# Side-chain swaps in a minibinder against a PIN-like domain

The starting design is a 75-residue minibinder that lays two of its strands alongside strands of its target, a PIN-like domain-containing protein from Gammaproteobacteria.

Target sequence: MKWAFIDYENIGCLSKVDLSAYSKVVLFLGAKQPKIDLGEKKYDTPINLVLVQLKATQSNNLDFHLSYYLGKYDSEAPSGVSFDIISNDNGFSPLIAHVKVNGRSCKQVKVASAVTVNVVVAYKLSAL

Starting design: GKKRPNIRITLAYLDPDAPPLVFDYEELLEQLNLDEDEEVSDEELERRLEEAREYYRKKYPDYDFEIDIEDLVEQ

Predicted complex (target, then binder):
């Protein structure tokens, strides 16, 4: 079972994320991003989205709030749950290492931008 | 105590031919009519949540979704 922590300010849309892989999705929205674009992927099973809108526009504000909520959710999550941080920002590496030392399976998941052609996965998979 | 509401949405498509969803969080806040400085009873909050649910059911009839407050933290 996995929970996702999504740096929406960084990735800009959810089209490259399979939300059905997660039993909980925590979405961090920058102060200037009121639109949540689910992309063209359609989910016929319930997707659980927690929306955290950040009000301050200070540099690194999302990173600090994501770290805070990650700690809170770590204390609440069952021991079998692993965490994915979804962002292309390499600044999360020290946080991830610390979370792992404290016993929580945690990794970063990077995504292609919405404008970038499919560079990692064959486009035929996304067309199914 | 004063609550800092994060909003939880549970959604699924009802119609696979429905257009993709782009959800507007500012619109959601308007429909909930919540002021961060306002203290609201649990009963009034649930009433506002149900009004917001009715608004989105009419706006997006091709989706099945719920709107709730996510209570992450013991204060």
């Amino acid at each position: 079972m996995k929970w996702a922590f999504i740096d929406y300010e960084n990735i800009g849309c959810l089209s490259k994320v399979d939300l059905s892989a997660y039993s909980k999705v925590v979405l961090f929205l920058g102060a200037k991003q009121p639109k949540i674009d689910l992309g063209e992927k359609k989910y016929d099973t319930p997707i659980n989205l927690v929306l955290v809108q950040l009000k301050a526009t200070q540099s690194n504000n999302l990173d600090f709030h994501l770290s805070y909520y990650l700690g809170k959710y770590d204390s609440e999550a069952p021991s079998g749950v692993s965490f994915d941080i979804i962002s292309n920002d390499n600044g999360f590496s020290p946080l991830i290492a610390h979370v792992k030392v404290n016993g929580r399976s945690c990794k970063q998941v990077k995504v292609a931008s919405a404008v970038t052609v499919n560079v990692v996965v064959a486009y035929k998979l996304s067309a199914l | 105590g004063k609550k800092r509401p994060n909003i939880r949405i549970t959604l699924a498509y009802l119609d696979p031919d429905a257009p993709p969803l782009v959800f507007d969080y500012e619109e959601l806040l308007e429909q909930l009519n919540l002021d961060e400085d306002e203290e609201v009873s649990d009963e009034e909050l649930e009433r506002r949540l149900e009004e917001a649910r009715e608004y989105y059911r009419k706006k997006y009839p091709d989706y099945d979704f719920e709107i709730d407050i996510e209570d992450l933290v013991e204060q």

The binder's first strand pairs with the backbone of target I47, L49 and L51. Binder L21, F23 and Y25, running through the second strand into the first helix, pair with target L38, I36 and P34. The third strand reaches target K24, K72 and Y73.

All structures and binding effects described here are computed, and none is measured. Each variant is built from the best design so far, called the reference, and is compared with it.

## The first strand and nearby loops

The first variant carries N6I, in the binder's first strand, and our model estimates that it boosts binding greatly. The asparagine packs against target V52 and hydrogen-bonds to target Y69. Isoleucine gives up that bond and rests against both residues, which suggests that the valine and the tyrosine ring suit a nonpolar partner better than an amide.

Contacts also shift farther along the strand. Binder A12 takes over from T10 against target P46, binder L11 leaves target L38, and binder Y13 trades its backbone bond with target Y43 for a hydrogen bond to the backbone of K41. N6I is carried forward in the new reference.

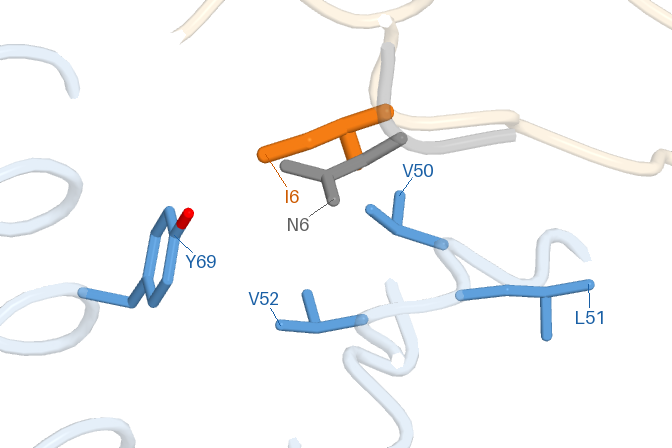
N6I beside target V50, L51, V52 and Y69, with the old side chain in gray, the new one in orange and target residues in blue. These views use one predicted model apiece and draw its polar contacts as dashes; the discussion ignores those that don't recur across predictions.

Next is L21I, in the loop before the second strand. On this prediction, the swap would make binding essentially no different. Leucine both packs against target L38 and shares a backbone hydrogen bond with it, while isoleucine keeps only the packing. A nonpolar side chain of the same size seems to serve here, and the reference stands.

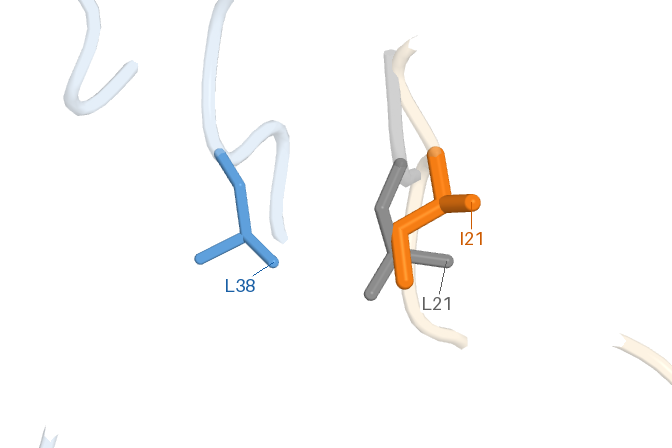
L21I beside target L38.

Under E36D, in another binder loop, the interface is expected to become neither stronger nor weaker. Glutamate forms a salt bridge with target K55, whereas aspartate, one carbon shorter, has no lasting contact with the target. Binder L11 meanwhile returns to target L38. The bridge appears dispensable, as ion pairs exposed to water often are. The swap is not kept.

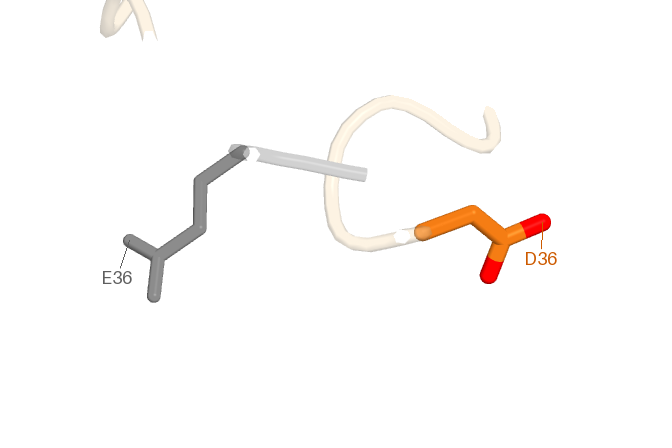
E36D, with the old binder laid onto the new pose and no target residue near enough to draw.

Incorporating I9W, in the first strand, is predicted to reduce affinity. Both residues make the backbone bond to target L49, but isoleucine packs against target L51, while tryptophan lies against L38 and L49. Elsewhere, binder R4 gains a hydrogen bond to target Q53, and binder D24 stops packing on target K35. The large indole probably fits less well among these leucines than a compact aliphatic group does, so I9 stays.

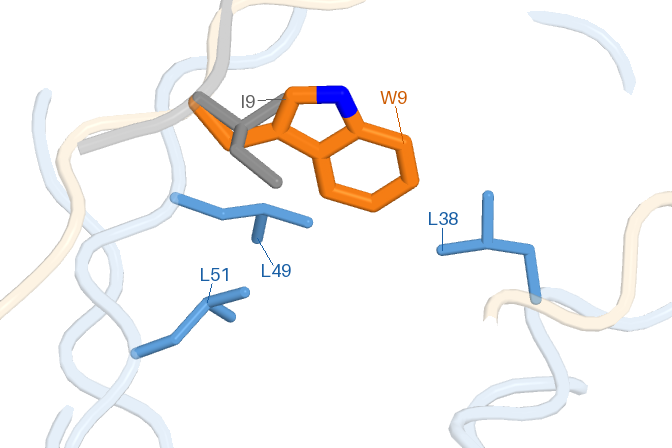
I9W among target L38, L49 and L51.

## The second strand and first helix

Our model estimates that Y25E, in the first helix, diminishes binding. Tyrosine spreads across target L29, P34, L51 and Q53 and makes a backbone bond to P34. Glutamate retains that bond and most of the neighbors, but no longer packs against the proline. The likely cost is that a charged group replaces a broad ring on a largely nonpolar patch. The reference keeps Y25.

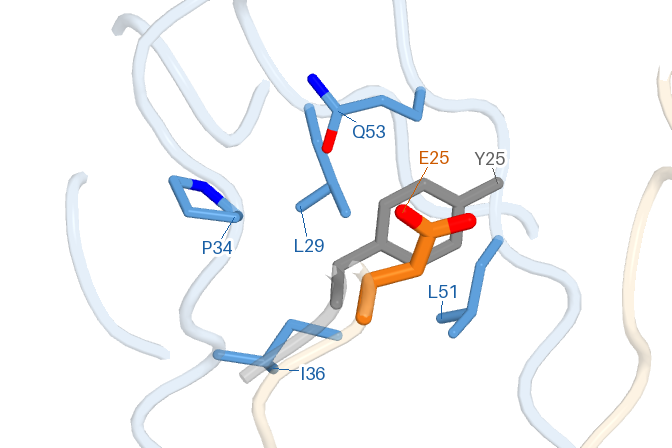
Y25E with target L29, P34, I36, L51 and Q53.

The next variant combines F23D, in the second strand, with L28H, in the first helix. On this prediction, the pair would make binding much weaker. F23 packs against target I36 and pairs with its backbone, while aspartate does neither and only grazes target K35. Binder L28 loses its faint contact with target L51 on becoming histidine.

The whole binder shifts, and the losses include the backbone bond between binder L21 and target L38. Placing a charge beside I36 is a plausible cause, but the two swaps cannot be separated, and both are dropped.

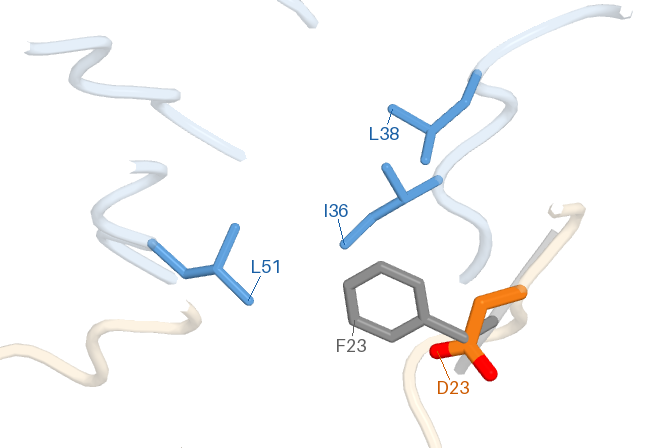
F23D with target I36, L38 and L51.

## Along the target's loop and around the rim

Under Y13D in the first strand together with E70L in the third, the modelled interface becomes neither stronger nor weaker. Like tyrosine, D13 packs against target K42 and Y43, but it hydrogen-bonds to the backbone of Y43 in place of K41. L70 keeps the glutamate's packing on target V50 and loses its salt bridge to target K24 and hydrogen bond to target Y73.

Binder L11 also gains packing on target I47, and binder D71 loses a salt bridge to target K72. Both positions may be tolerant, or a gain at one may hide a loss at the other. The reference is unchanged.

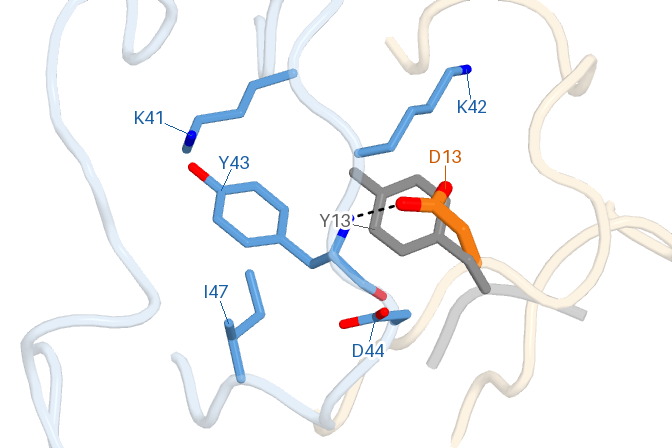
Y13D with target K41, K42, Y43, D44 and I47.

Incorporating Y13G alone is expected to reduce affinity. The tyrosine's packing on target K42 and Y43 disappears along with its bond to K41, and glycine merely brushes Y43 and D44. Read beside the aspartate variant, this suggests that position 13 needs a side chain to lie against the target's loop, though not necessarily a ring. Glycine may also loosen the strand. Y13 stays.

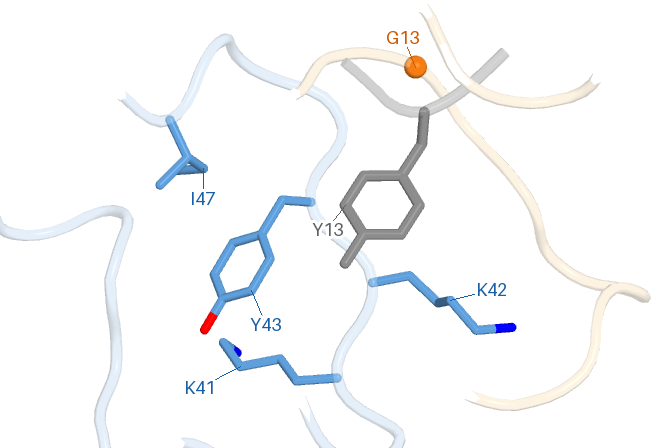
Y13G with target K41, K42, Y43 and I47.

Another variant pairs D24I, in the second strand, with V73I, in the third, and our model estimates that binding diminishes sharply. In the reference, binder D24 packs against target K35 and forms a salt bridge with it, while binder V73 only skims target Y69. The variant cannot be placed on the target reliably, so its contacts are unknown. Losing the charge partner of K35 is a reasonable suspect, but neither swap is tested alone, and neither is kept.

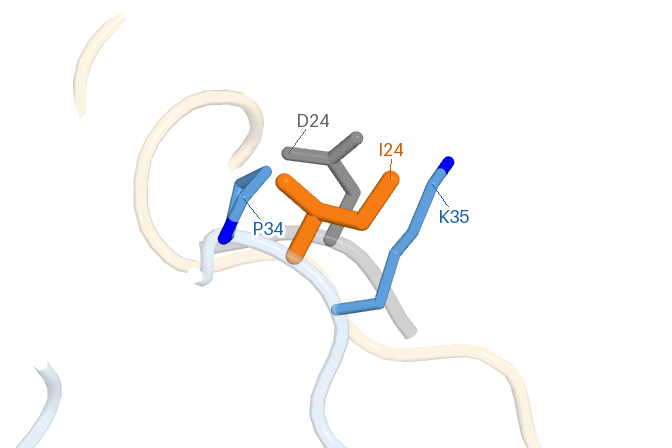
D24I near target P34 and K35, with the variant laid onto the earlier design's pose.

On this prediction, E26Q in the first helix would make binding about the same. Glutamate packs against target P34, and glutamine, similar in size but neutral, makes only slight contact there. Neither the charge nor that packing appears essential, and the reference stands.

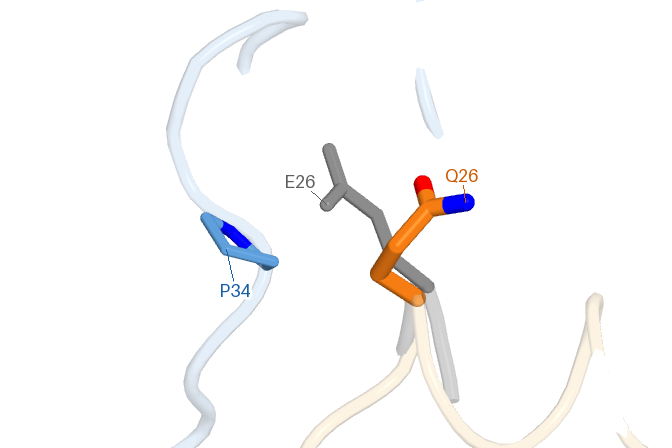
E26Q beside target P34.

Under P20L, in the loop between the first two strands, the interface is predicted to become weaker. Proline packs against target E40, and leucine touches both G39 and E40, so lost contact does not explain the result. Proline restricts the backbone and may hold this loop in a shape that lets binder L21 meet target L38. P20 is retained.

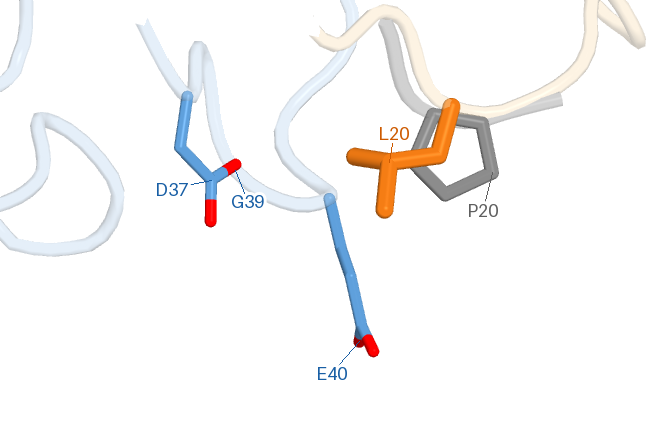
P20L with target D37, G39 and E40.

Incorporating L11F, in the first strand, is not expected to alter affinity appreciably. Phenylalanine keeps the leucine's backbone bond with target I47 and adds packing against L38, I47 and L49. Nearby contacts rearrange: binder F23 gains target L38, for example, while binder A12 loses target P46 and binder V22 loses target D37. There seems to be room for a ring, but the gains may be offset by these losses. The swap is not adopted.

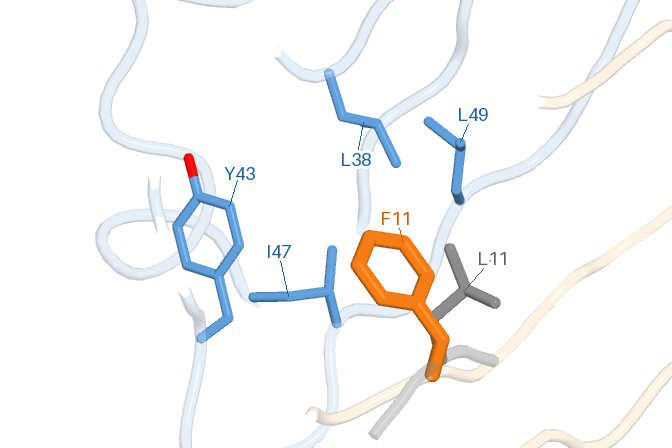
L11F among target L38, Y43, I47 and L49.

Our model estimates that E26D, back in the first helix, boosts binding. Aspartate packs against target P34 just as glutamate does, and the only new contact is between binder L11 and target L38. These contacts do not readily explain the gain. Since removing the charge with glutamine changes little, the shorter side chain may be what matters, perhaps by settling the start of the helix. E26D joins N6I in the reference.

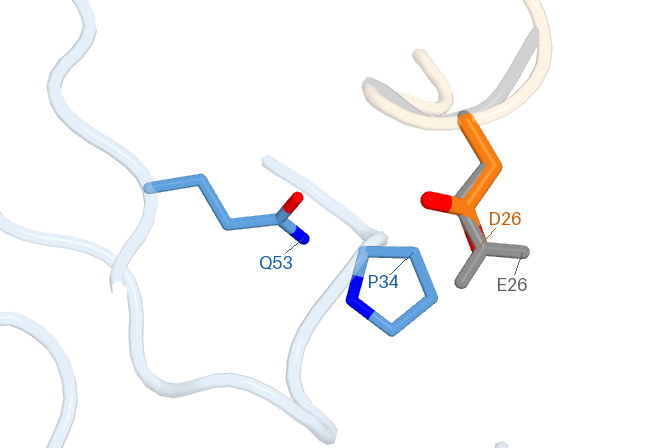
E26D with target P34 and Q53.

On this prediction, P19L would leave binding much as it is. This loop proline lightly touches target K42, and leucine has no persistent target contact. Binder A12 also loses its packing on target P46. Unlike its neighbor P20, P19 seems to contribute little, and the reference stays as it is.

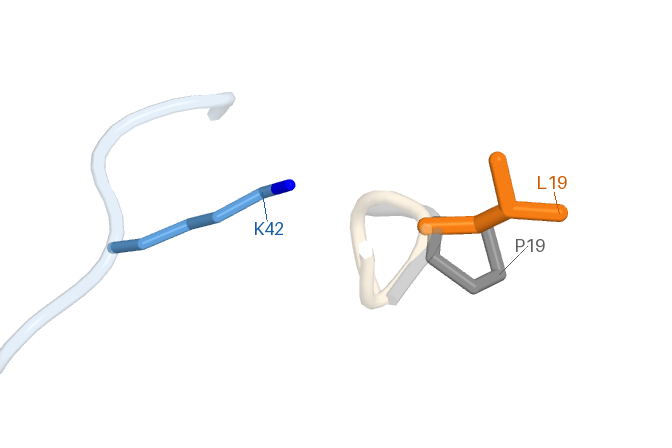
P19L near target K42.

Under A18W in the same loop, combined with V22N in the second strand, the computed interface becomes much weaker. The backbone of A18 hydrogen-bonds to target K42, which tryptophan only grazes. V22 packs against target K35 and D37, whereas asparagine makes just glancing contact with I36, D37 and L38. Binder Y13 also loses its bond to target K41.

The bulky ring could disturb the loop, and asparagine favors a strand less than valine does. Either or both may be responsible, and both are discarded.

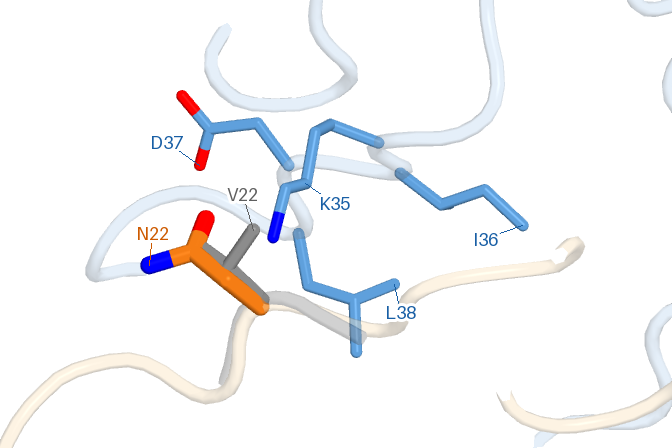
V22N with target K35, I36, D37 and L38.

## The first and third strands and their neighbors

Incorporating T10R in the first strand with D71E in the third is predicted to boost affinity. Threonine sits loosely near target P46, I47 and N48, while the long arginine side chain packs against P46. Binder D71 is only marginally in touch with target K72 in the current reference, and the longer glutamate forms a salt bridge with it.

Binder L11 gains packing on target I47, and binder Y13 returns from the backbone of target K41 to that of Y43. Binder I6 and I9 lose their packing on target V52 and L51, respectively. Extra reach may help at both swapped positions, but the credit belongs to the pair, and both are carried forward.

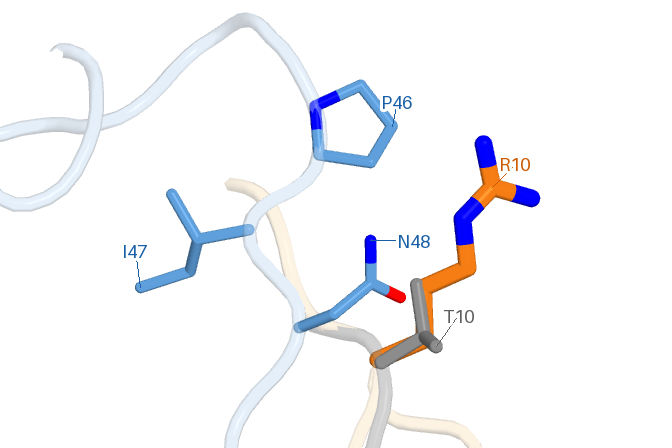
T10R with target P46, I47 and N48.

L21I now returns alongside E51V, in the binder's second helix, and our model estimates that the combination diminishes binding. I21 keeps both the packing and the backbone bond with target L38, and neither residue at binder position 51 holds a contact with the target. Binder I6, I9 and R10 even gain packing, so the contacts do not account for the decline.

The earlier neutral result for L21I points toward E51V, since valine is a poorer helix former than glutamate. The reference has changed since then, however, so this inference is uncertain. Neither swap is kept.

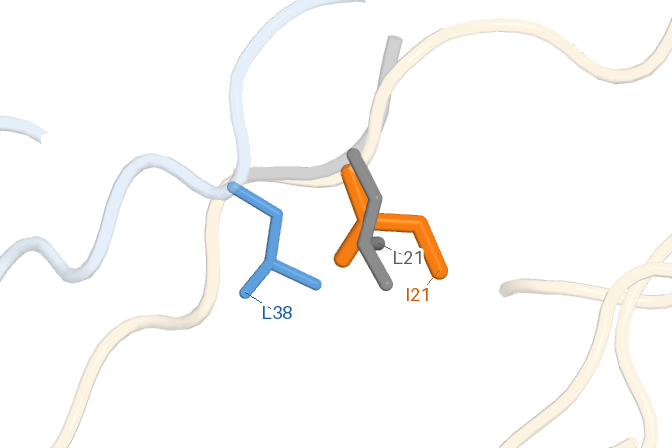
L21I next to target L38.

On this prediction, I9Q would make binding far weaker. Isoleucine makes the first strand's backbone bond with target L49, but the glutamine variant has no dependable pose from which to read contacts. A polar amide is probably costly to bury among the target's leucines. Together with the tryptophan result, this suggests that position 9 is selective for both size and nonpolar character. I9 remains.

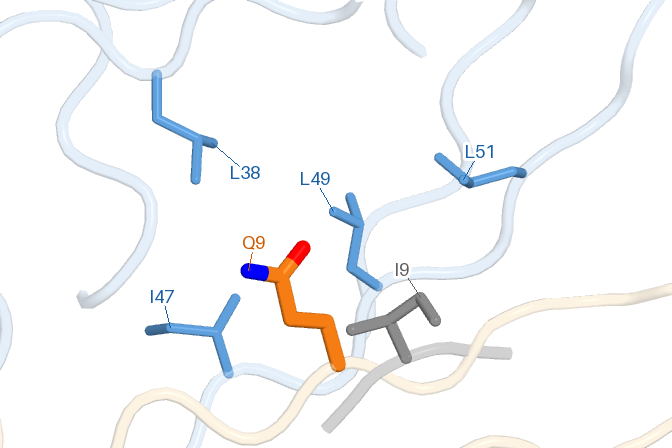
I9Q among target L38, I47, L49 and L51.

Under E70A, in the third strand, the interface is expected to become neither stronger nor weaker. Alanine loses the glutamate's salt bridge to target K24 and its packing on target V50. Elsewhere, binder I6, I9 and D26 gain packing on target V52, L51 and P34, which may compensate. As with the variant containing E70L, the bridge appears optional. The reference is unchanged.

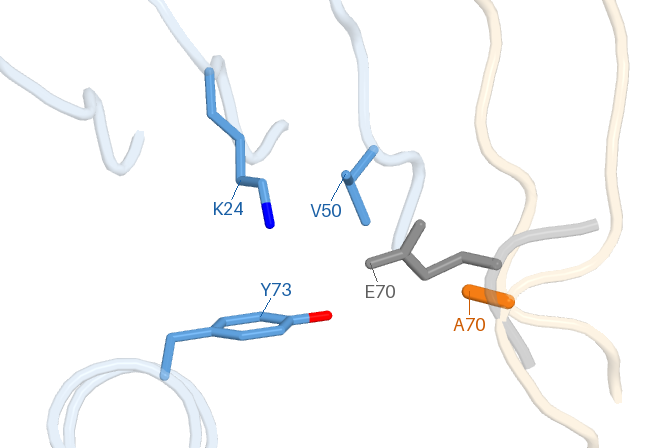
E70A with target K24, V50 and Y73.

## What the target wants from a binder

The best design overall carries N6I, T10R, E26D and D71E. It is predicted to bind far better than the starting design, and its interface is modelled with confidence.

Final design: GKKRPIIRIRLAYLDPDAPPLVFDYDELLEQLNLDEDEEVSDEELERRLEEAREYYRKKYPDYDFEIDIEELVEQ

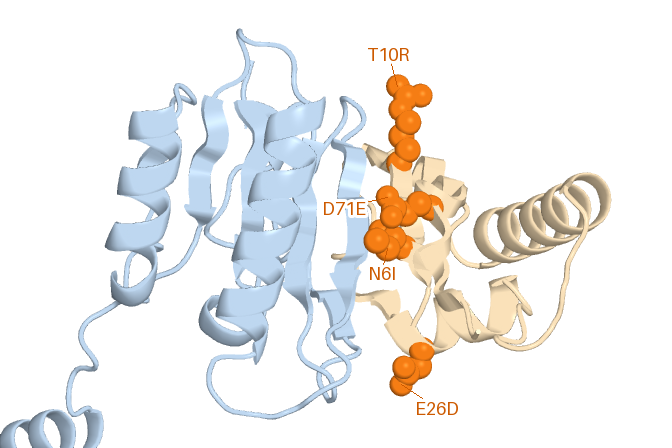
The final complex, with the target in pale blue, the binder in pale orange and the side chains that differ from the start as orange spheres.

The predictions favor a binder that pairs its backbone with both target segments, P34 to L38 and I47 to L51, and covers the nonpolar surface around them. They favor isoleucine at binder position 6 against target Y69, a compact aliphatic residue at 9, and tyrosine at 25 over target L29, P34 and L51. Leucine or phenylalanine serves at 11.

Around that center, they favor a side chain at 13 that lies against target K42 and Y43, proline at 20, aspartate at 26, and R10 with E71 to reach target P46 and K72. Binder A18, V22, F23 and D24 are worth preserving, although the evidence for each comes from a double swap. The salt bridges from binder positions 36 and 70 appear expendable.

The predictions argue against tryptophan or glutamine at 9, glycine at 13, leucine at 20, and a negative charge at 25 or, less certainly, at 23, where the binder faces the target's nonpolar side chains.